Designing a nanobody against a Streptomyces DUF952 domain-containing protein

The target was a DUF952 domain-containing protein from Streptomyces, possibly a single domain of it: MIFHVVPLDDWLLAPDRPYSPRVLAEGGFIPCTAYESQALAIADTRFREAVGPVMTLMIDEHRLDARLRWEPSPQIYGRINRSAVAGMLEVERDHEGRALALAVWS

The starting nanobody, numbered sequentially like the target, was: QVQLVESGGGLVQPGGSLRLSCVASGFTSRNYLDNWFRQAPGKEREFVAGVLSRGGRTYYADSVKGRFTVSRDDAKNTVYLQMNSLKPEDTGVYYCKRVDVISGKGLWGQGTQVTVSS

Predicted complex (target, then binder):
Amino acid sequence: MIFHVVPLDDWLLAPDRPYSPRVLAEGGFIPCTAYESQALAIADTRFREAVGPVMTLMIDEHRLDARLRWEPSPQIYGRINRSAVAGMLEVERDHEGRALALAVWS
Amino acid sequence: QVQLVESGGGLVQPGGSLRLSCVASGFTSRNYLDNWFRQAPGKEREFVAGVLSRGGRTYYADSVKGRFTVSRDDAKNTVYLQMNSLKPEDTGVYYCKRVDVISGKGLWGQGTQVTVSS
Repeated sequence: MIFHVVPLDDWLLAPDRPYSPRVLAEGGFIPCTAYESQALAIADTRFREAVGPVMTLMIDEHRLDARLRWEPSPQIYGRINRSAVAGMLEVERDHEGRALALAVWS
Repeated sequence: QVQLVESGGGLVQPGGSLRLSCVASGFTSRNYLDNWFRQAPGKEREFVAGVLSRGGRTYYADSVKGRFTVSRDDAKNTVYLQMNSLKPEDTGVYYCKRVDVISGKGLWGQGTQVTVSS
């Protein structure tokens, strides 16, 4: 299981197509994390100003169509097929946008 | 089978209040985002407020913060929008939308008209 932080609005923008964030177009890969604590830290440092829900994708690496490399953190070289997402965690944020916890969805 | 039905719109004077309801039926997912949007004539639909199914976390457009409250009654499968201190610029058709957050599949309601004028 690997993790990727996304604004929910970005995830929902084109739901009929594989997920293609701006970071893929700009840098050639999608950076992910191996642990939830690392994903929470990214949400706290890079998504404080996000408007609306911030989510952490739970990605089953065995269901990915795109190439995955570990350098040493997981990096996805292509778009994320939505069938690879096994679930989501909500980033709980305070009124200043600080990421406090990840909430499991049922 | 699956439906969203809005109600509660009407004509109200500036400074008045309305409560909109959105009744959901036929949905099997429990991982959803319920949003309210509005559309004035000749303008694009704009986000108003939303609530996530888990944890009840709410989100608001800046133009309605402090005046509108979104809430949910799970027993009735209903989402509410309490609109207070209404202004003429709040006039428009109000739509609810439910989105399954994993698949991204969503459904719009038919809308309910809100008119704020003296």

All structures and binding outcomes described here were predicted by computation, and none was measured.

In the first step, R30E and L52W were made in the starting nanobody, the initial reference, and were predicted to be severely damaging. Binder L52, in CDR2, had rested against target P53, E90 and W105, while R30, in CDR1, only grazed target S106. The variant could not be placed reliably on the target. Tryptophan may have been too large for the leucine's space, although the charge reversal could also have contributed.

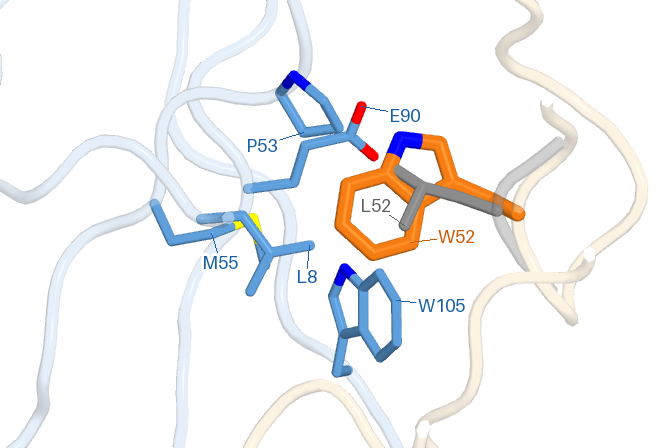
L52W overlaid on the earlier pose near target P53, E90 and W105, with the old side chain gray, the new one orange and target residues blue. Throughout, dashed lines are the polar contacts of just the one model drawn; only those that persist from model to model count as bonds in the text.

The second step combined Y32M, L52D and S53D, and was also predicted to be very damaging, leaving no dependable pose. Binder Y32 and S53 had made only marginal contact with target W105. Aspartate at 52 would have replaced a hydrophobic contact with a negative charge near target E90, a plausible source of repulsion.

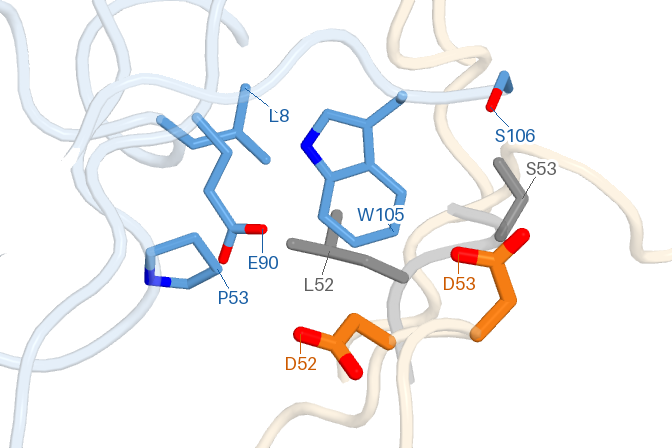
L52D and S53D with target P53, E90, W105 and S106.

L52Y with Y59N came next, and the pair was predicted to be highly damaging. Binder Y59, in CDR2, had laid its ring against the target loop at G52 and P53. No convincing complex emerged, perhaps because asparagine covered less of that loop while tyrosine crowded position 52.

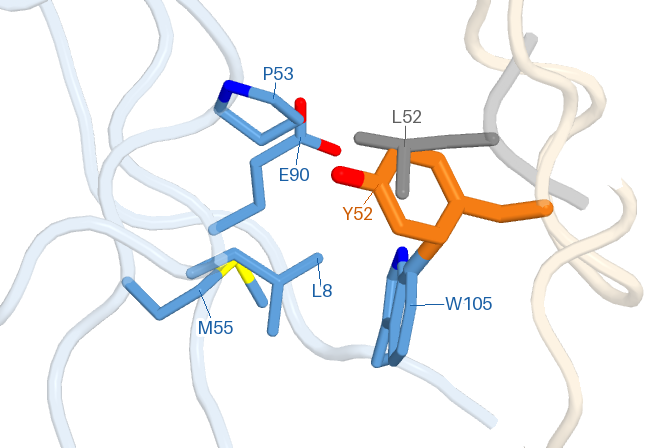
L52Y with target L8, P53, M55, E90 and W105.

Step four, R54L with V99W, was predicted to be damaging. Binder R54, in CDR2, had leaned on target W105, and V99, in CDR3, on the helical target residue L12. The variant's placement was uncertain. The jump in bulk from valine to tryptophan was one possible cause, but it could not be separated from the change at 54.

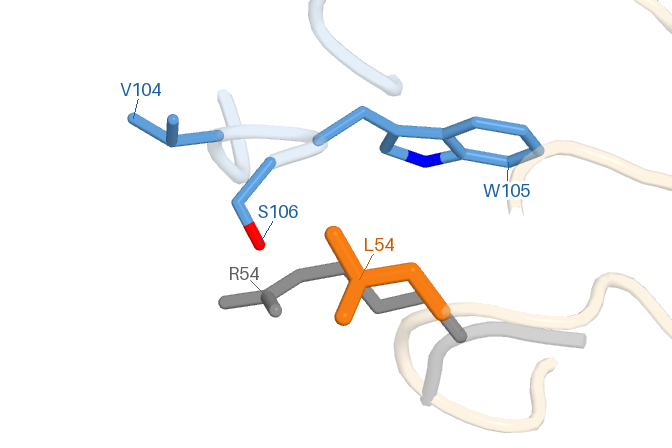
R54L with target V104, W105 and S106.

For N31L with L52K, the fifth step, the prediction was one of severe damage. Both original binder residues had contacted target W105, N31 doing so from CDR1. Lysine might in principle have paired with target E90, but no reliable pose was found, suggesting that a complementary charge was a poor replacement for leucine's nonpolar surface.

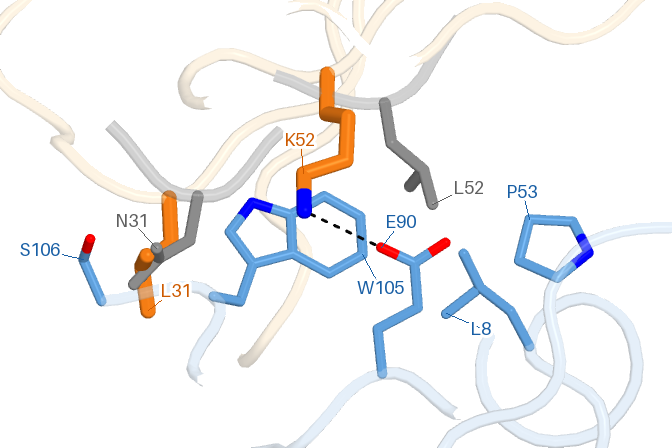
L52K and N31L with target P53, E90, W105 and S106.

The sixth step introduced Y32F, L52H and Y59R, which together were predicted to be strongly damaging. Again the binding geometry was unresolved. Both binder residues covering target P53 had become more polar, and a proline ring offers no side-chain hydrogen bonds to make up for lost packing.

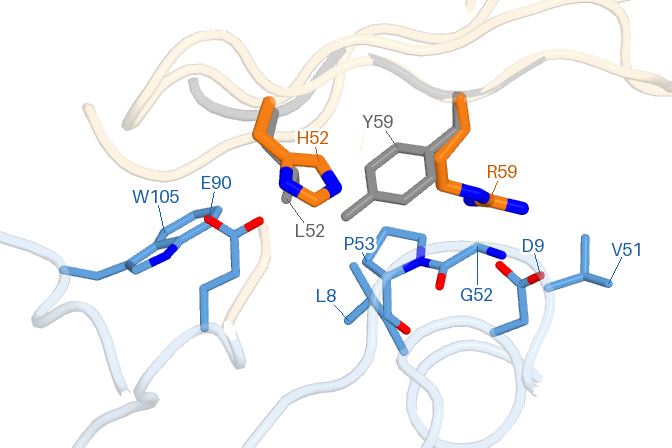
L52H and Y59R overlaid on the earlier pose, with target G52, P53, E90 and W105.

In step seven, Y59W, D100H and S103T were predicted to be advantageous. Binder W59 preserved the tyrosine's packing on target G52 and P53 and added a hydrogen bond to the G52 backbone. In CDR3, binder positions 100 and 103 only brushed target L12 and P15, respectively, both before and after. The broad indole ring, with its hydrogen bond donor, was the most visible explanation, though it was not tested alone. All three substitutions entered the new reference.

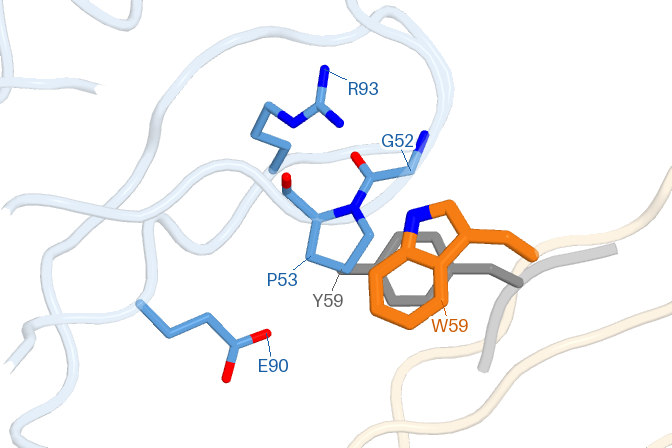
Y59W with target G52, P53, E90 and R93.

Against this reference, step eight's N31Y and L52I were predicted to be damaging. Binder Y31 still met target W105. I52 also touched W105, but exchanged target P53 and E90 for M55, while binder L33 lost target L8 and binder I102 lost target M88. Isoleucine branches closer to the backbone than leucine, so the shifted contacts suggested that shape mattered here as well as hydrophobicity.

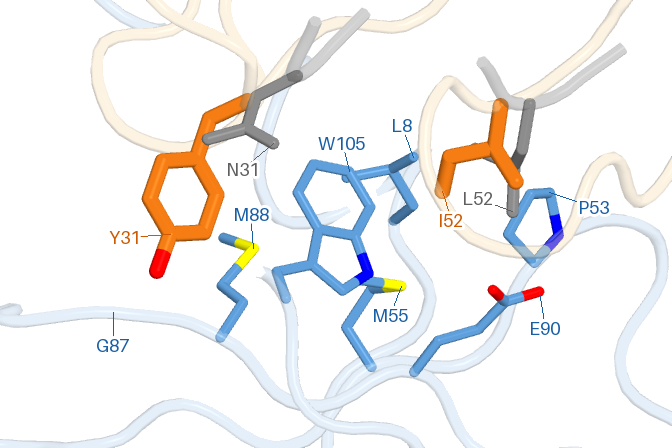
L52I and N31Y with target P53, M55, E90 and W105.

Step nine brought R54S, I102L and G104T, a set predicted to be severely damaging. Binder I102, in CDR3, had packed against target M88 and formed a backbone hydrogen bond with target W11, and binder G104 had lain at the fringe of target L12 and P15. No trustworthy pose remained. Serine may have been too short to cover target W105, or threonine too bulky for the glycine's place.

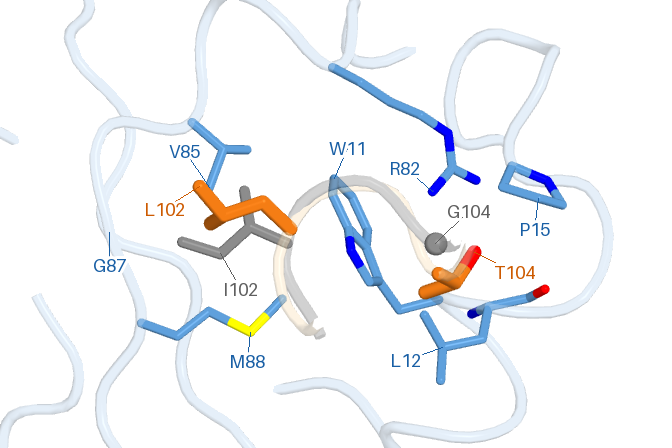
I102L and G104T overlaid on the earlier pose, with target W11, L12, P15 and M88.

The tenth step, N31L with Y32L, was predicted to be damaging. Binder L31 packed on target W105 as asparagine had, and position 32 stayed peripheral. Binder R30 gained contact with target S106, but binder L33 lost target L8. These small shifts did not clearly explain the result.

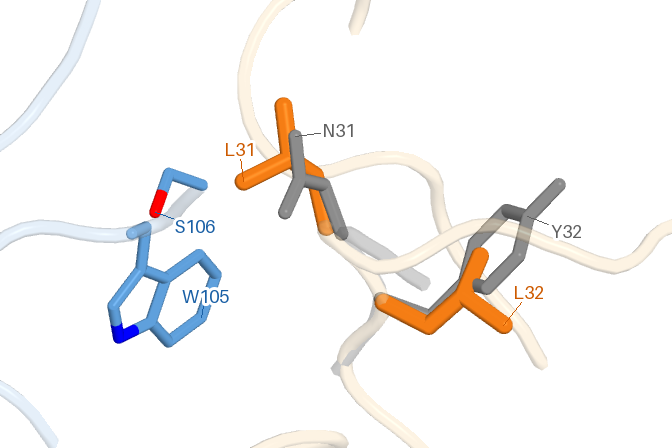
N31L and Y32L with target W105 and S106.

Step eleven changed the same CDR1 positions with N31F and Y32F, and this too was predicted to be damaging. Binder F31 reached target S106 as well as W105, F32 still hardly met W105, and binder R54 gained a hydrogen bond to the backbone of target V104. The contacts did not account for the decline, a reminder that additional contacts need not improve a design.

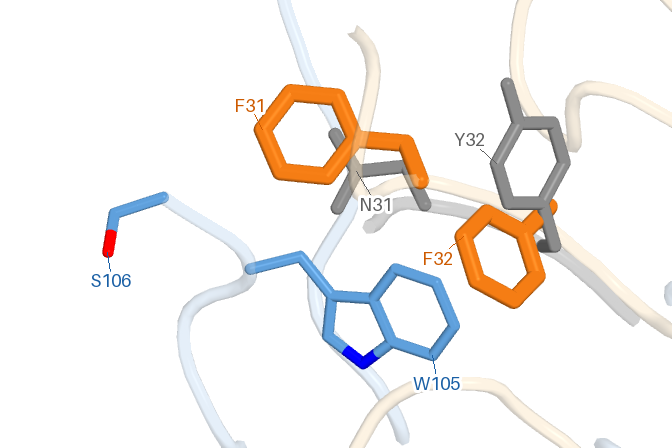
N31F and Y32F with target W105 and S106.

In step twelve, R57S, V101I and I102V were predicted to be damaging. Binder R57, in CDR2, had packed against and formed salt bridges with target E90 and E92, whereas serine offered only a hydrogen bond to E90. Binder I101 retained valine's packing on target L8, M88 and W105 and its backbone hydrogen bond to target W11. V102 kept its own bond to W11 but no longer reached M88, and binder L33 lost target L8. The shorter side chains at 57 and 102 may have left the interface less well filled.

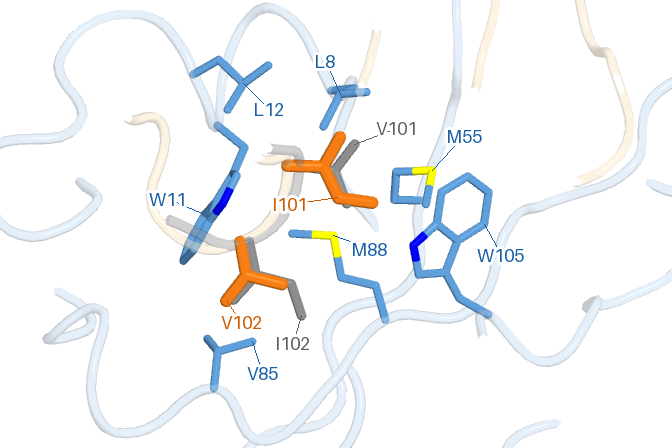
V101I and I102V with target L8, W11, M88 and W105.

L33V and I102M, in step thirteen, were predicted to be advantageous. Binder V33, in CDR1, only skimmed target L8 and L12, where leucine had packed on L8. M102 lost the backbone hydrogen bond to target W11 but kept target M88 and reached target S106. Binder R57 gained target P53 and W59 gained target V51, while binder L52 lost its packing on target E90 and R57 its packing on target E92. Flexible methionine and smaller valine may have let the nanobody settle differently. Both were carried into the reference.

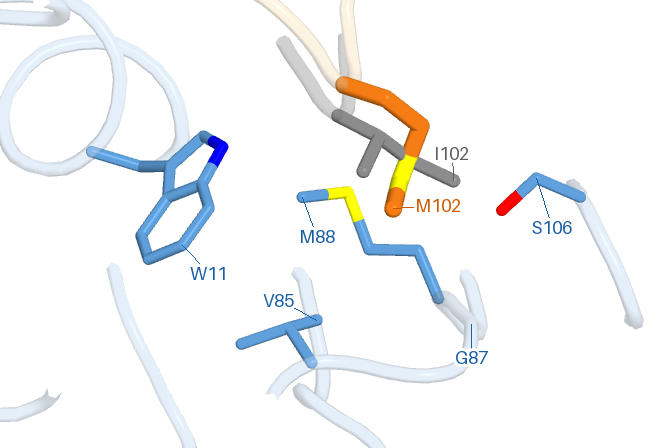
I102M with target W11, V85, G87, M88 and S106.

Step fourteen paired R54G with the reversion W59Y and was predicted to be very damaging. Binder R54 had packed on target W105 and hydrogen bonded to its backbone, but glycine merely grazed target S106. Binder Y59 held target G52 and P53 without reaching V51, and binder R57 traded packing on target P53 for E90. Reduced coverage of both W105 and the P53 loop probably contributed.

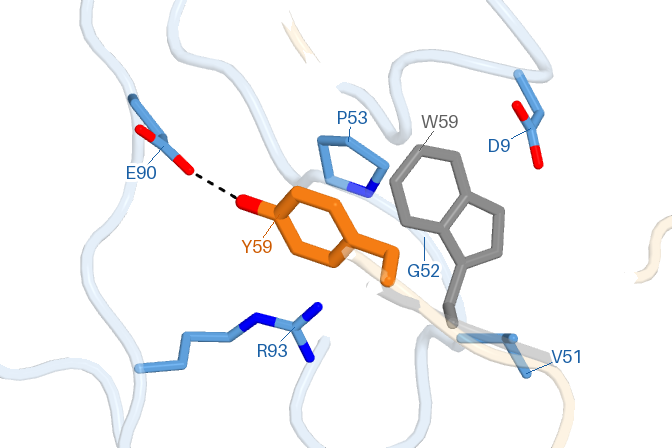
W59Y with target V51, G52 and P53.

The fifteenth step, R54M with R57F, was predicted to be advantageous. Binder M54 kept the packing on target W105 without arginine's hydrogen bond. F57 gave up the salt bridge to target E90 and lay against target G52 and P53, and binder L52 regained its contact with E90. Exposed polar interactions compete with water, so well-fitted nonpolar surface may have been worth more here. The pair was retained in the new reference.

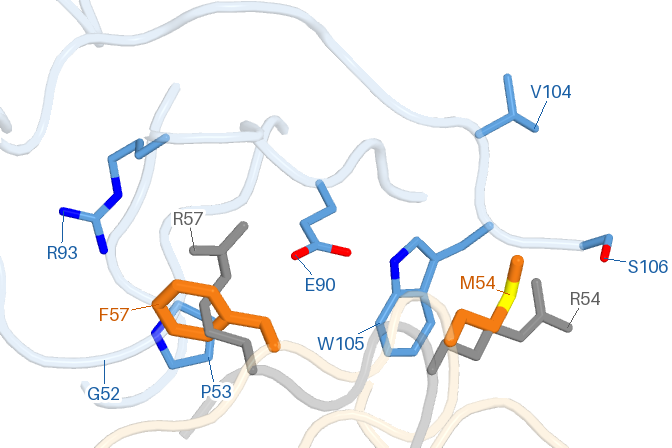
R57F and R54M with target G52, P53, E90 and W105.

N31D, L52G and G104F, in step sixteen, were predicted to be severely damaging, and no credible pose resulted. Glycine removed the binder side chain that had spanned target P53, E90 and W105. Aspartate also put a charge beside target W105, and phenylalanine added bulk near target L12 and P15, so several causes were possible.

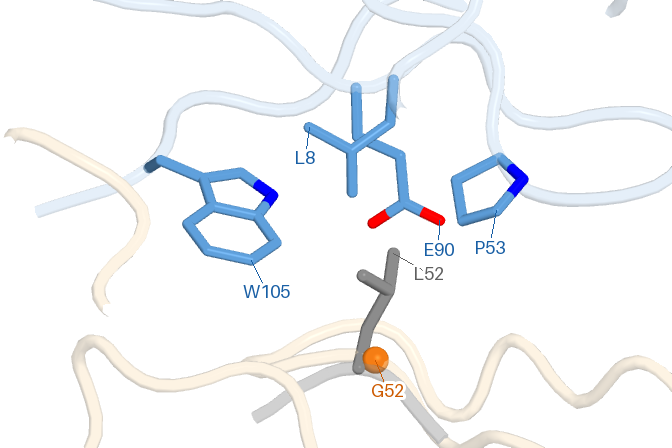
L52G overlaid on the earlier pose, with target L8, P53, E90 and W105.

Step seventeen, comprising Y32W, H100M and G104A, was predicted to be damaging. Binder W32 remained at the edge of target W105, and M100 lost histidine's faint contact with target L12. A104 packed on target L12 and P15 more fully than glycine had, but binder V33, which in this reference packed on target L8, lost that contact, and binder L52 lost target E90. Even an added methyl group may have displaced the nanobody, though the alanine's effect was not isolated.

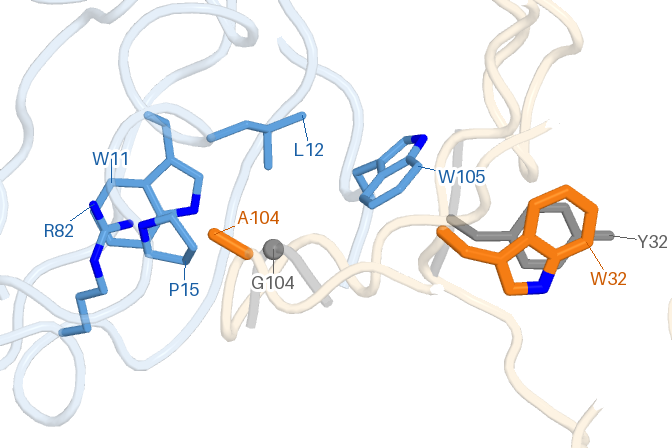
G104A and Y32W with target L12, P15 and W105.

The best design was therefore the reference from step fifteen, carrying L33V, R54M, R57F, Y59W, D100H, I102M and S103T. It was predicted to be far better than the start, with a confidently modelled interface. Its sequence was: QVQLVESGGGLVQPGGSLRLSCVASGFTSRNYVDNWFRQAPGKEREFVAGVLSMGGFTWYADSVKGRFTVSRDDAKNTVYLQMNSLKPEDTGVYYCKRVHVMTGKGLWGQGTQVTVSS

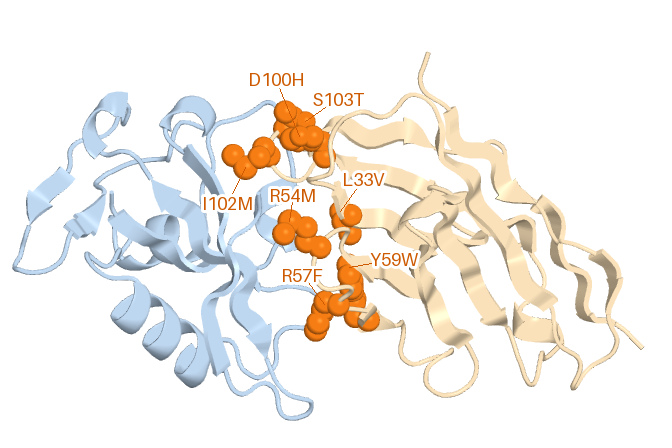
The final complex, with the target pale blue, the binder pale orange and the side chains that differ from the start as orange spheres.

The predictions favored a largely hydrophobic, closely fitted interface. Target W105 was surrounded by binder N31, L52, M54 and V101, and the target loop from V51 to P53 suited aromatic rings, supplied by binder F57 and W59. Compact valines at binder positions 33, 99 and 101 covered target L8 and L12, with V101 also contacting target M88 and hydrogen bonding through its backbone to target W11. At binder position 102, a long, flexible methionine lay across target V85, G87 and M88 in the final model.

The predictions also favored keeping leucine at binder position 52, since every variant that replaced it fared worse. They weighed against larger hydrophobic residues at 31, very short ones at 54 and 57, small or charged ones at 59, and any side chain in place of binder G104, whereas a salt bridge to target E90 appeared dispensable. Because substitutions were always made in groups, each of these preferences remained an inference.